Interviewer: The target is a VOC domain-containing protein from Actinomycetes, possibly just one domain of it: MTVTLNHTIVPAADHREAARFFASVMGLEELPPAGRNGHFAPVRVNDTLTLDFMTVTDPEGHHLAFDVDPATFDAILSRIRTAGIPYGNDPTRPDNSRTDHPLCPRGLFFQDETGNLYEVMSPA

The starting binder is a nanobody, numbered sequentially along its chain: QVQLVESGGGLVQAGGSLRLSCAASGFTYSVWRMEWYRQAPGKEREGVASIRSFGHGTRYADSVKGRFTISRDNAKNTVYLQMNSLKPEDTAVYYCNVRAWSEDAIPLRYWGQGTQVTVSA

The two are predicted to dock like this:
């Protein structure tokens, strides 16, 4: 018996803006609006996982961590630097522009407007 | 220990101005966002303005756009709210709060005690 996470909700101040930001940085595909009144802005992470961004009043950010291959890490980091997005190697220092991560050879944290803390980890 | 101290509230006539300050101390983590909220009697607390500590960005509630300006002084770890063209509807207790992340990526949120703003007709 195999159990996989199919989807989860990510809170947002504005779900369309949050989904667009995340998808742009990560190089992922936004899907058409979903939910009863289009209240989800979905982003496909991989073949089995979708993130549903949903607008909530006064959202509290979630922390999500992603494993990526080194080429994908390079691409993400390049987009972060080009866009001037603050990033760092530690949740307590999300703006120090470092990628030396305690759990992997390279990793970074960045945040959206809501304050969701995204972590990207690479094996090299 | 973390402390937030608001000041600058008071009584003012409609059309007047006030400047609120919130001094933050005792942080060992990077604060990534500083915010102002308000709560009028019998109403839910609502967001007024926010400013990012990094990457520069501000947001305002629609009801205050063009009248209120949030700013910060990172050297003093202080956030300000300049309130112009005040209306009786702006009467509320104004709270500052800051957001940070712990070492374990737990969201941390700290609130001040509030400062009263009263706008008379």
């Amino acid at each position: 018996m195999t159990v996989t996470l199919n989807h989860t909700i990510v809170p947002a101040a504005d779900h369309r803006e949050a989904a667009r930001f995340f998808a742009s940085v990560m190089g992922l595909e936004e899907l058409p609006p979903a939910g009863r009144n289009g209240h989800f802005a979905p982003v496909r992470v991989n073949d089995t996982l979708t993130l549903d961004f949903m607008t909530v009043t006064d959202p509290e950010g979630h922390h999500l961590a992603f494993d990526v291959d080194p080429a994908t890490f390079d691409a993400i980091l390049s987009r972060i630097r080009t866009a001037g997005i603050p990033y760092g190697n530690d949740p307590t220092r999300p703006d120090n522009s470092r990628t030396d991560h305690p759990l992997c050879p390279r990793g970074l944290f960045f945040q959206d407007e809501t304050g969701n803390l995204y972590e990207v980890m690479s094996p090299a | 220990q973390v402390q937030l101290v608001e000041s600058g509230g008071g009584l003012v006539q409609a059309g007047g101005s006030l400047r609120l300050s919130c001094a933050a101390s005792g942080f060992t983590y990077s604060v990534w966002r500083m915010e102002w909220y308000r709560q009028a009697p019998g109403k839910e607390r609502e967001g007024v303005a926010s400013i990012r500590s990094f990457g520069h960005g501000t947001r305002y509630a629609d009801s205050v756009k063009g009248r209120f300006t949030i700013s910060r002084d990172n050297a003093k770890n202080t956030v300000y709210l300049q309130m112009n063209s005040l209306k009786p509807e702006d009467t509320a207790v104004y709270y500052c709060n800051v957001r940070a992340w712990s070492e374990d990526a737990i969201p941390l949120r700290y609130w001040g005690q509030g400062t009263q703003v009263t706008v008379s007709a």

Designer: Every structure and binding effect here is a computational prediction rather than a laboratory measurement.

Interviewer: Does R52T/R99M in the binder help or hurt binding?

Designer: It is predicted to hurt. R52 in CDR2 forms a salt bridge with the target's E113, while R99 in CDR3 forms one with target D58 and hydrogen-bonds to the backbone of P59. The variant has no reliable placement on the target. Losing positive charge opposite acidic residues is a plausible cause, though I can't divide the blame. The starting sequence remains the best design so far.

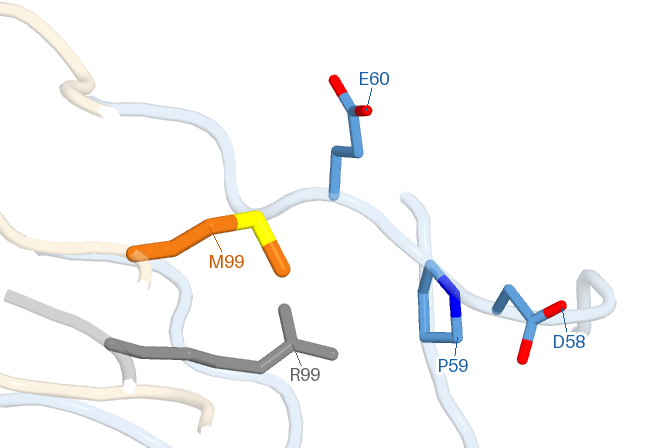
R99M near target D58, P59 and E60, with the old side chain gray, the new one orange and target residues blue. These views use one predicted model apiece and draw its polar contacts as dashes; the text goes by what most predictions agree on, which may be fewer bonds.

Interviewer: What happens when the binder carries S102L/R109S?

Designer: Predicted binding deteriorates sharply, and the pose becomes uncertain. Both positions are in CDR3. S102 only grazes target P91 and T92, whereas R109 makes a salt bridge with target D58. I suspect the lost arginine, but this pair doesn't isolate it.

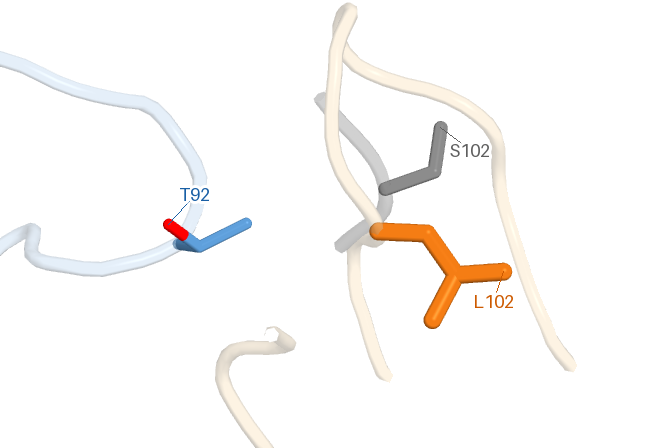
S102L beside target T92.

Interviewer: Would you keep R109G or drop it?

Designer: Drop it; modelled binding suffers badly, with no dependable pose. Changing R109 is therefore enough to do the damage. Glycine has no side chain to reach the target's D58, and it may also make the loop floppier.

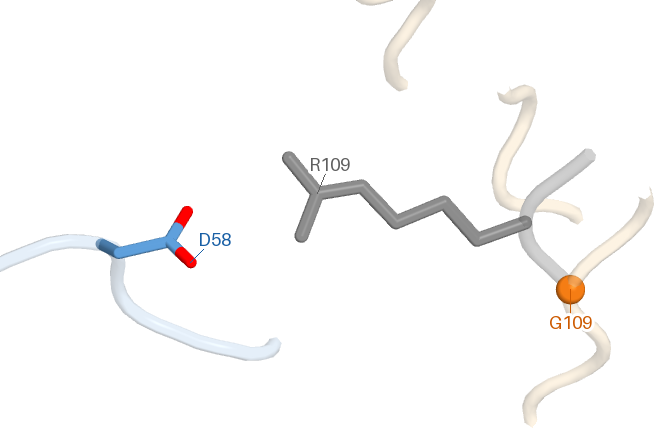
R109G with target D58.

Interviewer: What's the outcome of W101T/A105N?

Designer: A large predicted reduction. In CDR3, W101 lies against the target's G61, H62, H63, P91 and L117, with A105 alongside on H63 and P91. The variant finds no convincing fit. Threonine can't cover what tryptophan does, and asparagine brings a larger, polar group to a close contact, so either could be responsible.

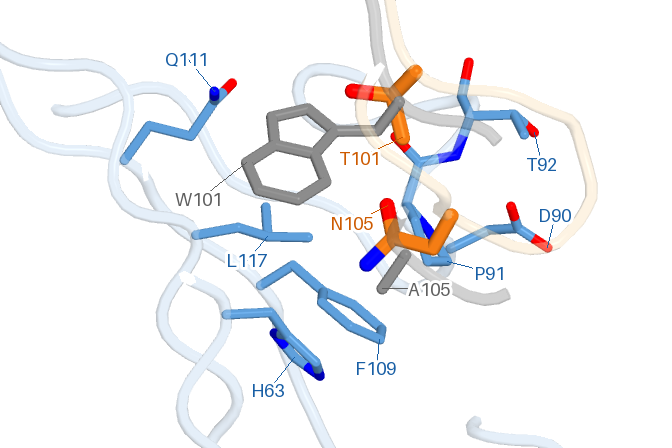
W101T/A105N laid onto the earlier design's pose, near target H63, P91, Q111 and L117.

Interviewer: What does R109Y do to the interaction?

Designer: It greatly loosens the predicted interaction, again leaving the pose unresolved. Tyrosine is large and can donate a hydrogen bond, but it has no positive charge to offer target D58. Bulk alone apparently can't stand in for this arginine.

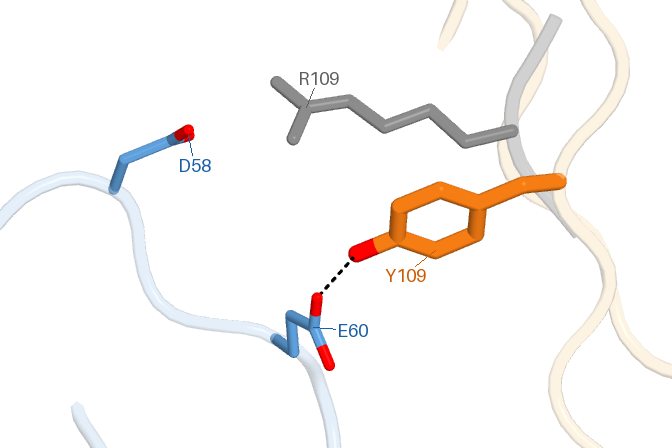
R109Y with target D58 and E60.

Interviewer: Does A105P help or hurt?

Designer: It is expected to hurt a great deal. Alanine's methyl group rests on target H63 and P91, and with proline no trustworthy complex emerges. Proline is nonpolar too, but its ring takes more room and constrains the backbone, which may distort CDR3.

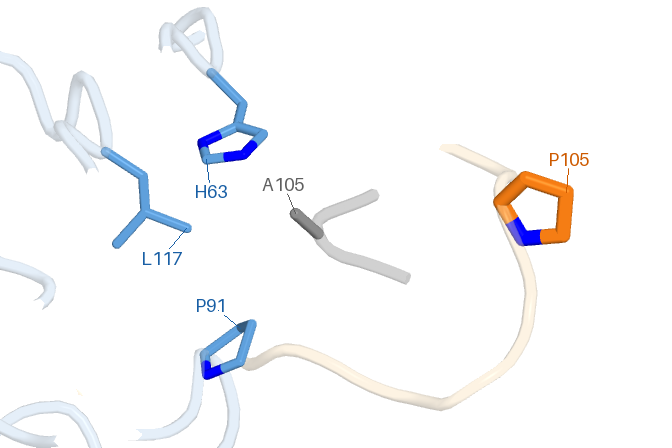
A105P superimposed on the earlier design's pose, with target H63, P91 and L117.

Interviewer: What happens with T28R/S102D?

Designer: Binding probably stays level. In CDR1, the backbone of T28 hydrogen-bonds to target R93, while R28 merely brushes that residue. D102 stays at the fringe of target P91 and T92, as serine does. These look like peripheral positions, although opposing effects could cancel. Neither mutation is carried forward.

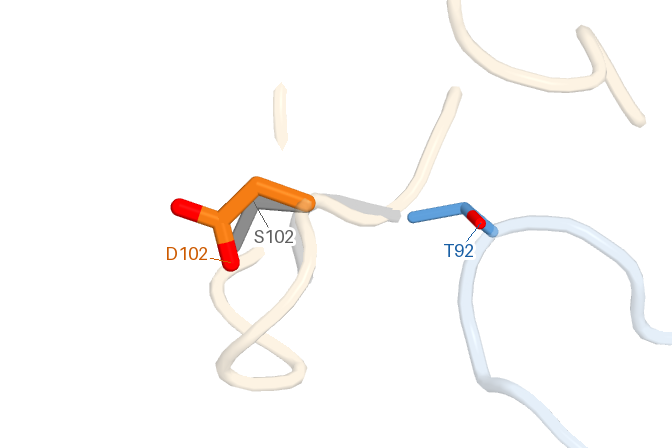
S102D next to target T92.

Interviewer: Keep or drop S30R?

Designer: Either way; predicted binding hardly shifts, so serine stays. This CDR1 residue shares a backbone-to-backbone hydrogen bond with target T92, and its hydroxyl also bonds to that backbone. Arginine keeps the first bond and trades the second for packing on target P94 and D95 and a salt bridge to D95. The exchange seems to be an even one.

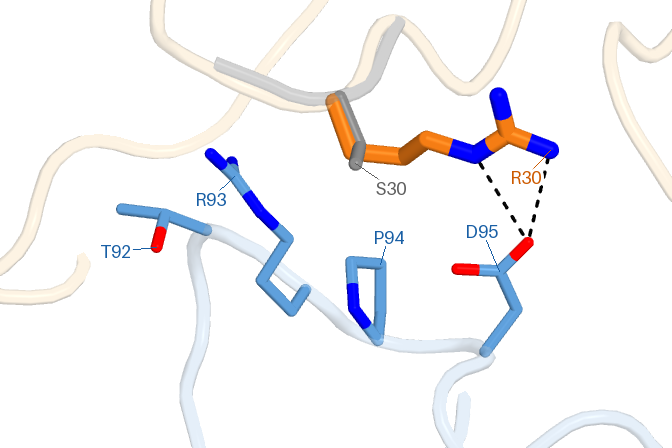
S30R with target T92, R93, P94 and D95.

Interviewer: What's the outcome of G55I?

Designer: No meaningful shift is predicted. In CDR2, isoleucine turns a glancing contact with target P86 into real packing. Elsewhere, binder R59 gains a salt bridge to target E113 and binder W101 a hydrogen bond to the backbone of target G115, but binder R33 loses its bond to the E113 backbone. The contacts rearrange without a net benefit, and glycine stays.

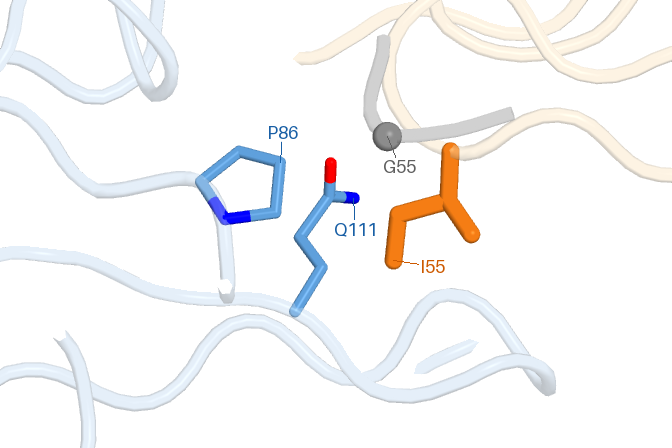
G55I near target P86 and Q111.

Interviewer: What does W101S do to the interaction?

Designer: It loosens it severely in the prediction, and the binder has no well-defined position. This time the tryptophan changes alone. Its broad ring spans the target surface from G61 and H63 to P91 and L117, which serine can't do. I infer that it anchors the interface.

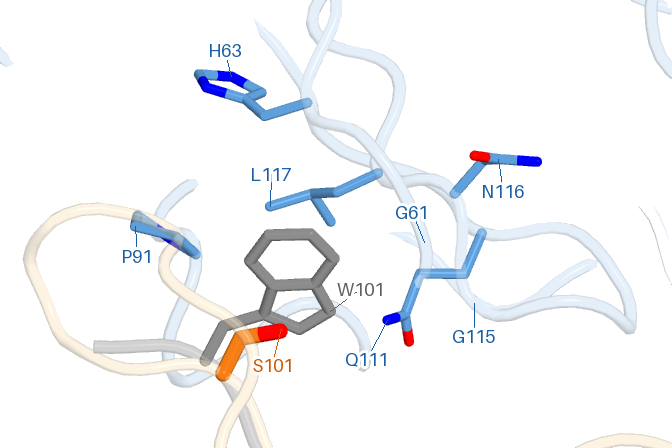
W101S among target G61, H63, P91, Q111 and L117.

Interviewer: Does Y29F/E103G help or hurt?

Designer: It hurts heavily, by the prediction. Y29 in CDR1 and E103 in CDR3 both rest on target T92, and the variant can't be placed with confidence. One mutation removes just a hydroxyl, while the other removes a whole side chain and frees the backbone. E103G is the more drastic change, but neither is tested alone.

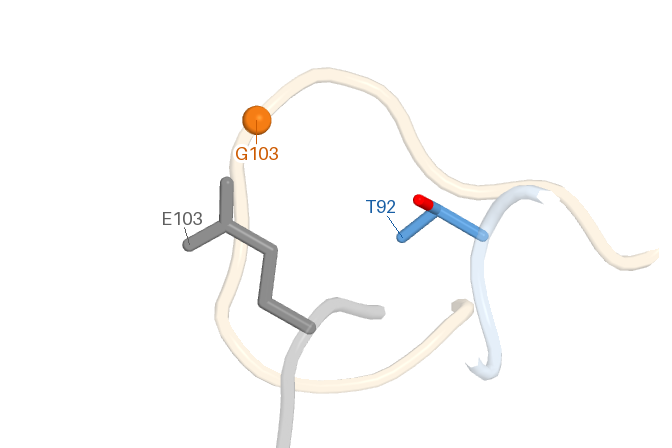
E103G overlaid on the earlier design's pose, beside target T92.

Interviewer: What happens when the binder carries F54I?

Designer: Binding probably improves, and this becomes the best design so far. Phenylalanine at this CDR2 position sits against target P86, P94 and D95, and isoleucine touches the same residues, so the contacts don't explain the gain. A compact, branched side chain may simply fit the proline rings better. The next variant builds on F54I.

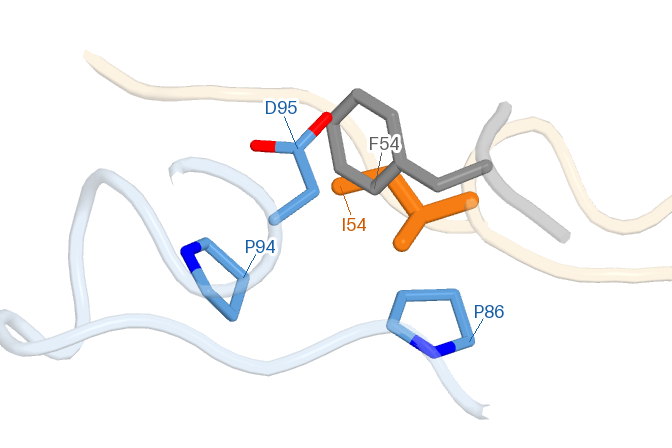
F54I against target P86, P94 and D95.

Interviewer: Would you keep or drop S102D on that background?

Designer: Either way; computed binding is about the same, and S102 stays. Aspartate still only skims target P91 and T92. Binder R99 gains a salt bridge to target E60, while binder W101 loses contact with target H62 and binder R109 loses its bridge to D58. So that bridge can go without a penalty here. Perhaps R99 compensates, or R109 matters for its overall charge or for loop shape.

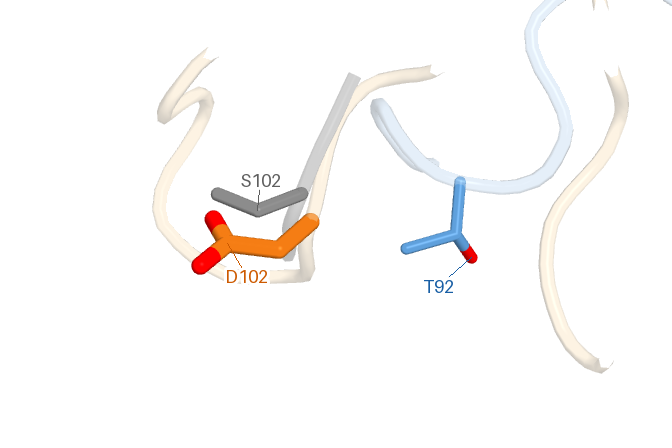
S102D alongside target T92.

Interviewer: What's the outcome of T28L/P107S?

Designer: A steep reduction in predicted binding. T28, only lightly touching target R93 in the best design so far, gives way to a leucine with no stable contact. In CDR3, P107 leans on target E60, whereas serine just skirts E60 and G61. Binder S30 also loses its backbone-to-backbone bond with target T92. Both loops seem to lose their grip, and I can't assign that to one mutation.

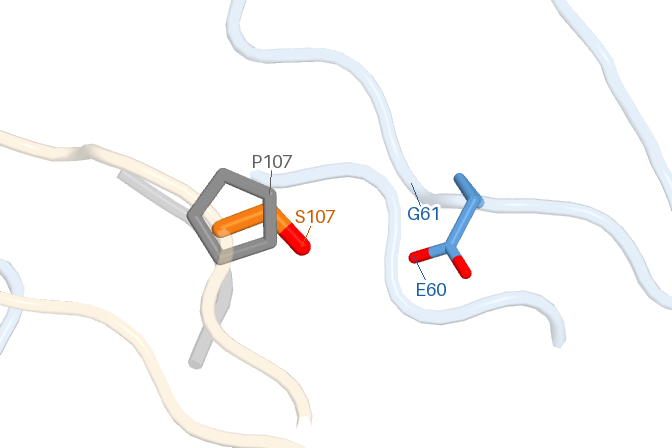
P107S with target E60 and G61.

Interviewer: What does A105N/P107H do to the interaction?

Designer: It is predicted to loosen it greatly, with no credible pose remaining. Alanine on target H63 and P91 and proline on target E60 both give way to larger, more polar residues. Crowding or a change in CDR3 shape could explain it, and either mutation might be the source.

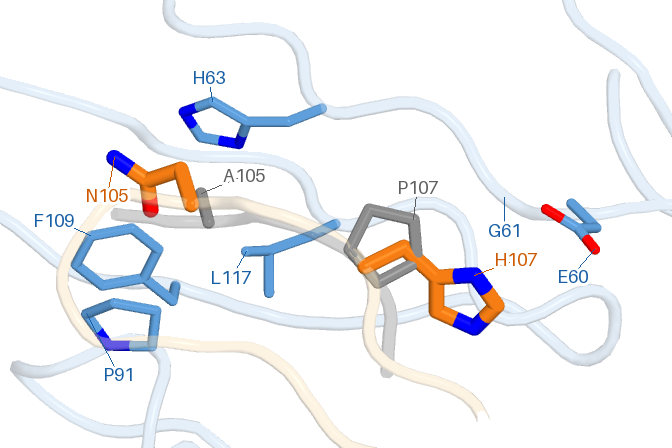
A105N/P107H near target E60, G61, H63, P91, F109 and L117.

Interviewer: Does Y29D/P107V help or hurt?

Designer: It is predicted to hurt badly. D29 swaps tyrosine's packing on target T92 for a salt bridge with R93, and V107 sits on target G61 instead of E60. Binder R109 gains a bridge to target E60, while binder S30 gains packing on target T92 but loses its side-chain bond to that backbone. The new salt bridges don't rescue the variant. Every replacement of P107 so far fares poorly, which suggests its rigidity matters, though each comes with another mutation.

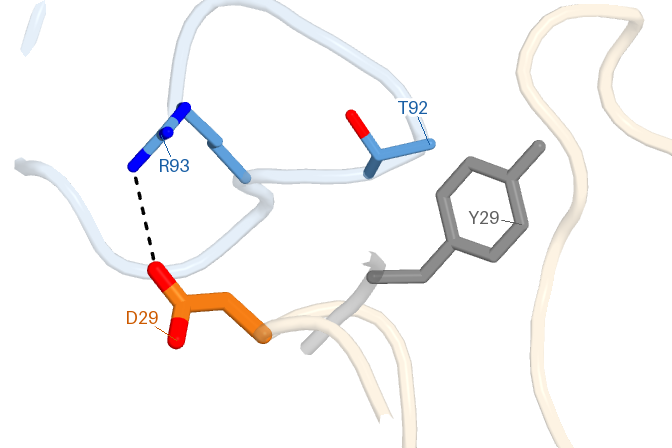
Y29D with target T92 and R93.

Interviewer: What happens with R52M?

Designer: Binding probably deteriorates. Methionine still reaches the target's E113, but offers only packing where arginine makes a salt bridge. With position 52 changed alone, the charge looks more important than the length of the side chain. R52 stays.

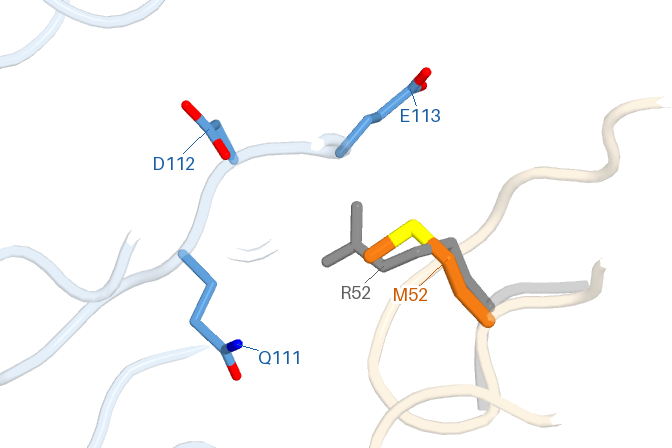
R52M near target Q111, D112 and E113.

Interviewer: Keep or drop Y29E/A100M?

Designer: Keep it; predicted binding improves, making this the best design so far. E29 rests on target T92 as tyrosine does, and position 100 in CDR3 makes no lasting target contact as either alanine or methionine. The contacts don't account for the gain. Glutamate might benefit from nearby target R93 while holding the T92 contact that aspartate gives up, or methionine might support the loop. Neither can take the credit alone.

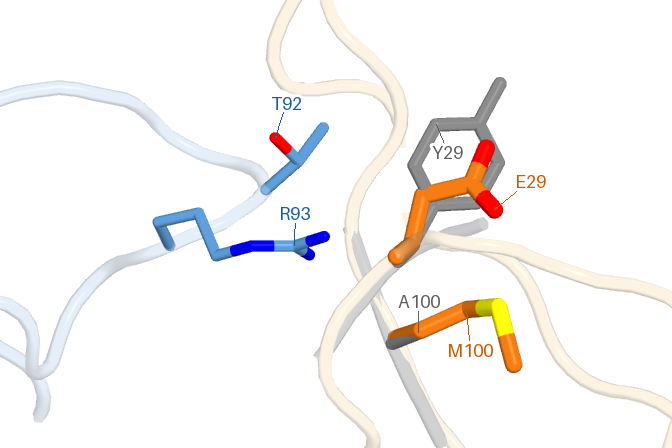
Y29E/A100M with target T92 and R93.

Interviewer: Which design comes out best overall?

Designer: The one carrying Y29E/F54I/A100M. It is predicted to bind far better than the start, with moderate confidence in its modelled interface. Its sequence is: QVQLVESGGGLVQAGGSLRLSCAASGFTESVWRMEWYRQAPGKEREGVASIRSIGHGTRYADSVKGRFTISRDNAKNTVYLQMNSLKPEDTAVYYCNVRMWSEDAIPLRYWGQGTQVTVSA

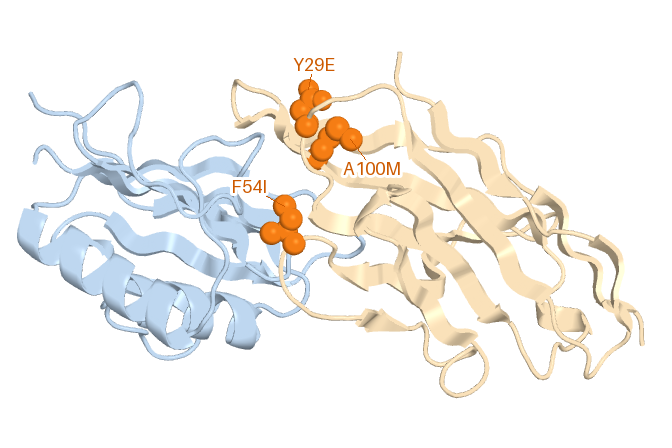
The whole final complex, with the target pale blue, the binder pale orange and side chains that differ from the start as orange spheres.

Interviewer: What does this target want from a binder?

Designer: The predictions favor positive charge opposite its acidic residues: binder R33 and R52 at target E113, and binder R99 and R109 at target D58, which framework Y37 also hydrogen-bonds. The evidence is most direct for R52 and R109, where single neutral replacements lower predicted binding.

They also favor close packing. That means a large aromatic at binder 101 over target G61, P91 and L117, a small alanine at 105 against target H63 and P91, and isoleucine over phenylalanine at 54 against target P86, P94 and D95. Binder W32 covers target Q111, T114 and G115. Around target T92, the best design keeps the hydrogen bonds from binder S30 and packing from E29 and E103, with the supporting role of M100 uncertain.

The predictions argue against shrinking binder W101, neutralizing R52 or R109, putting proline at 105 and, less conclusively, replacing P107. Binder positions 30, 55 and 102 tolerate the single changes tried, but extra contacts, even salt bridges, don't by themselves improve predicted binding.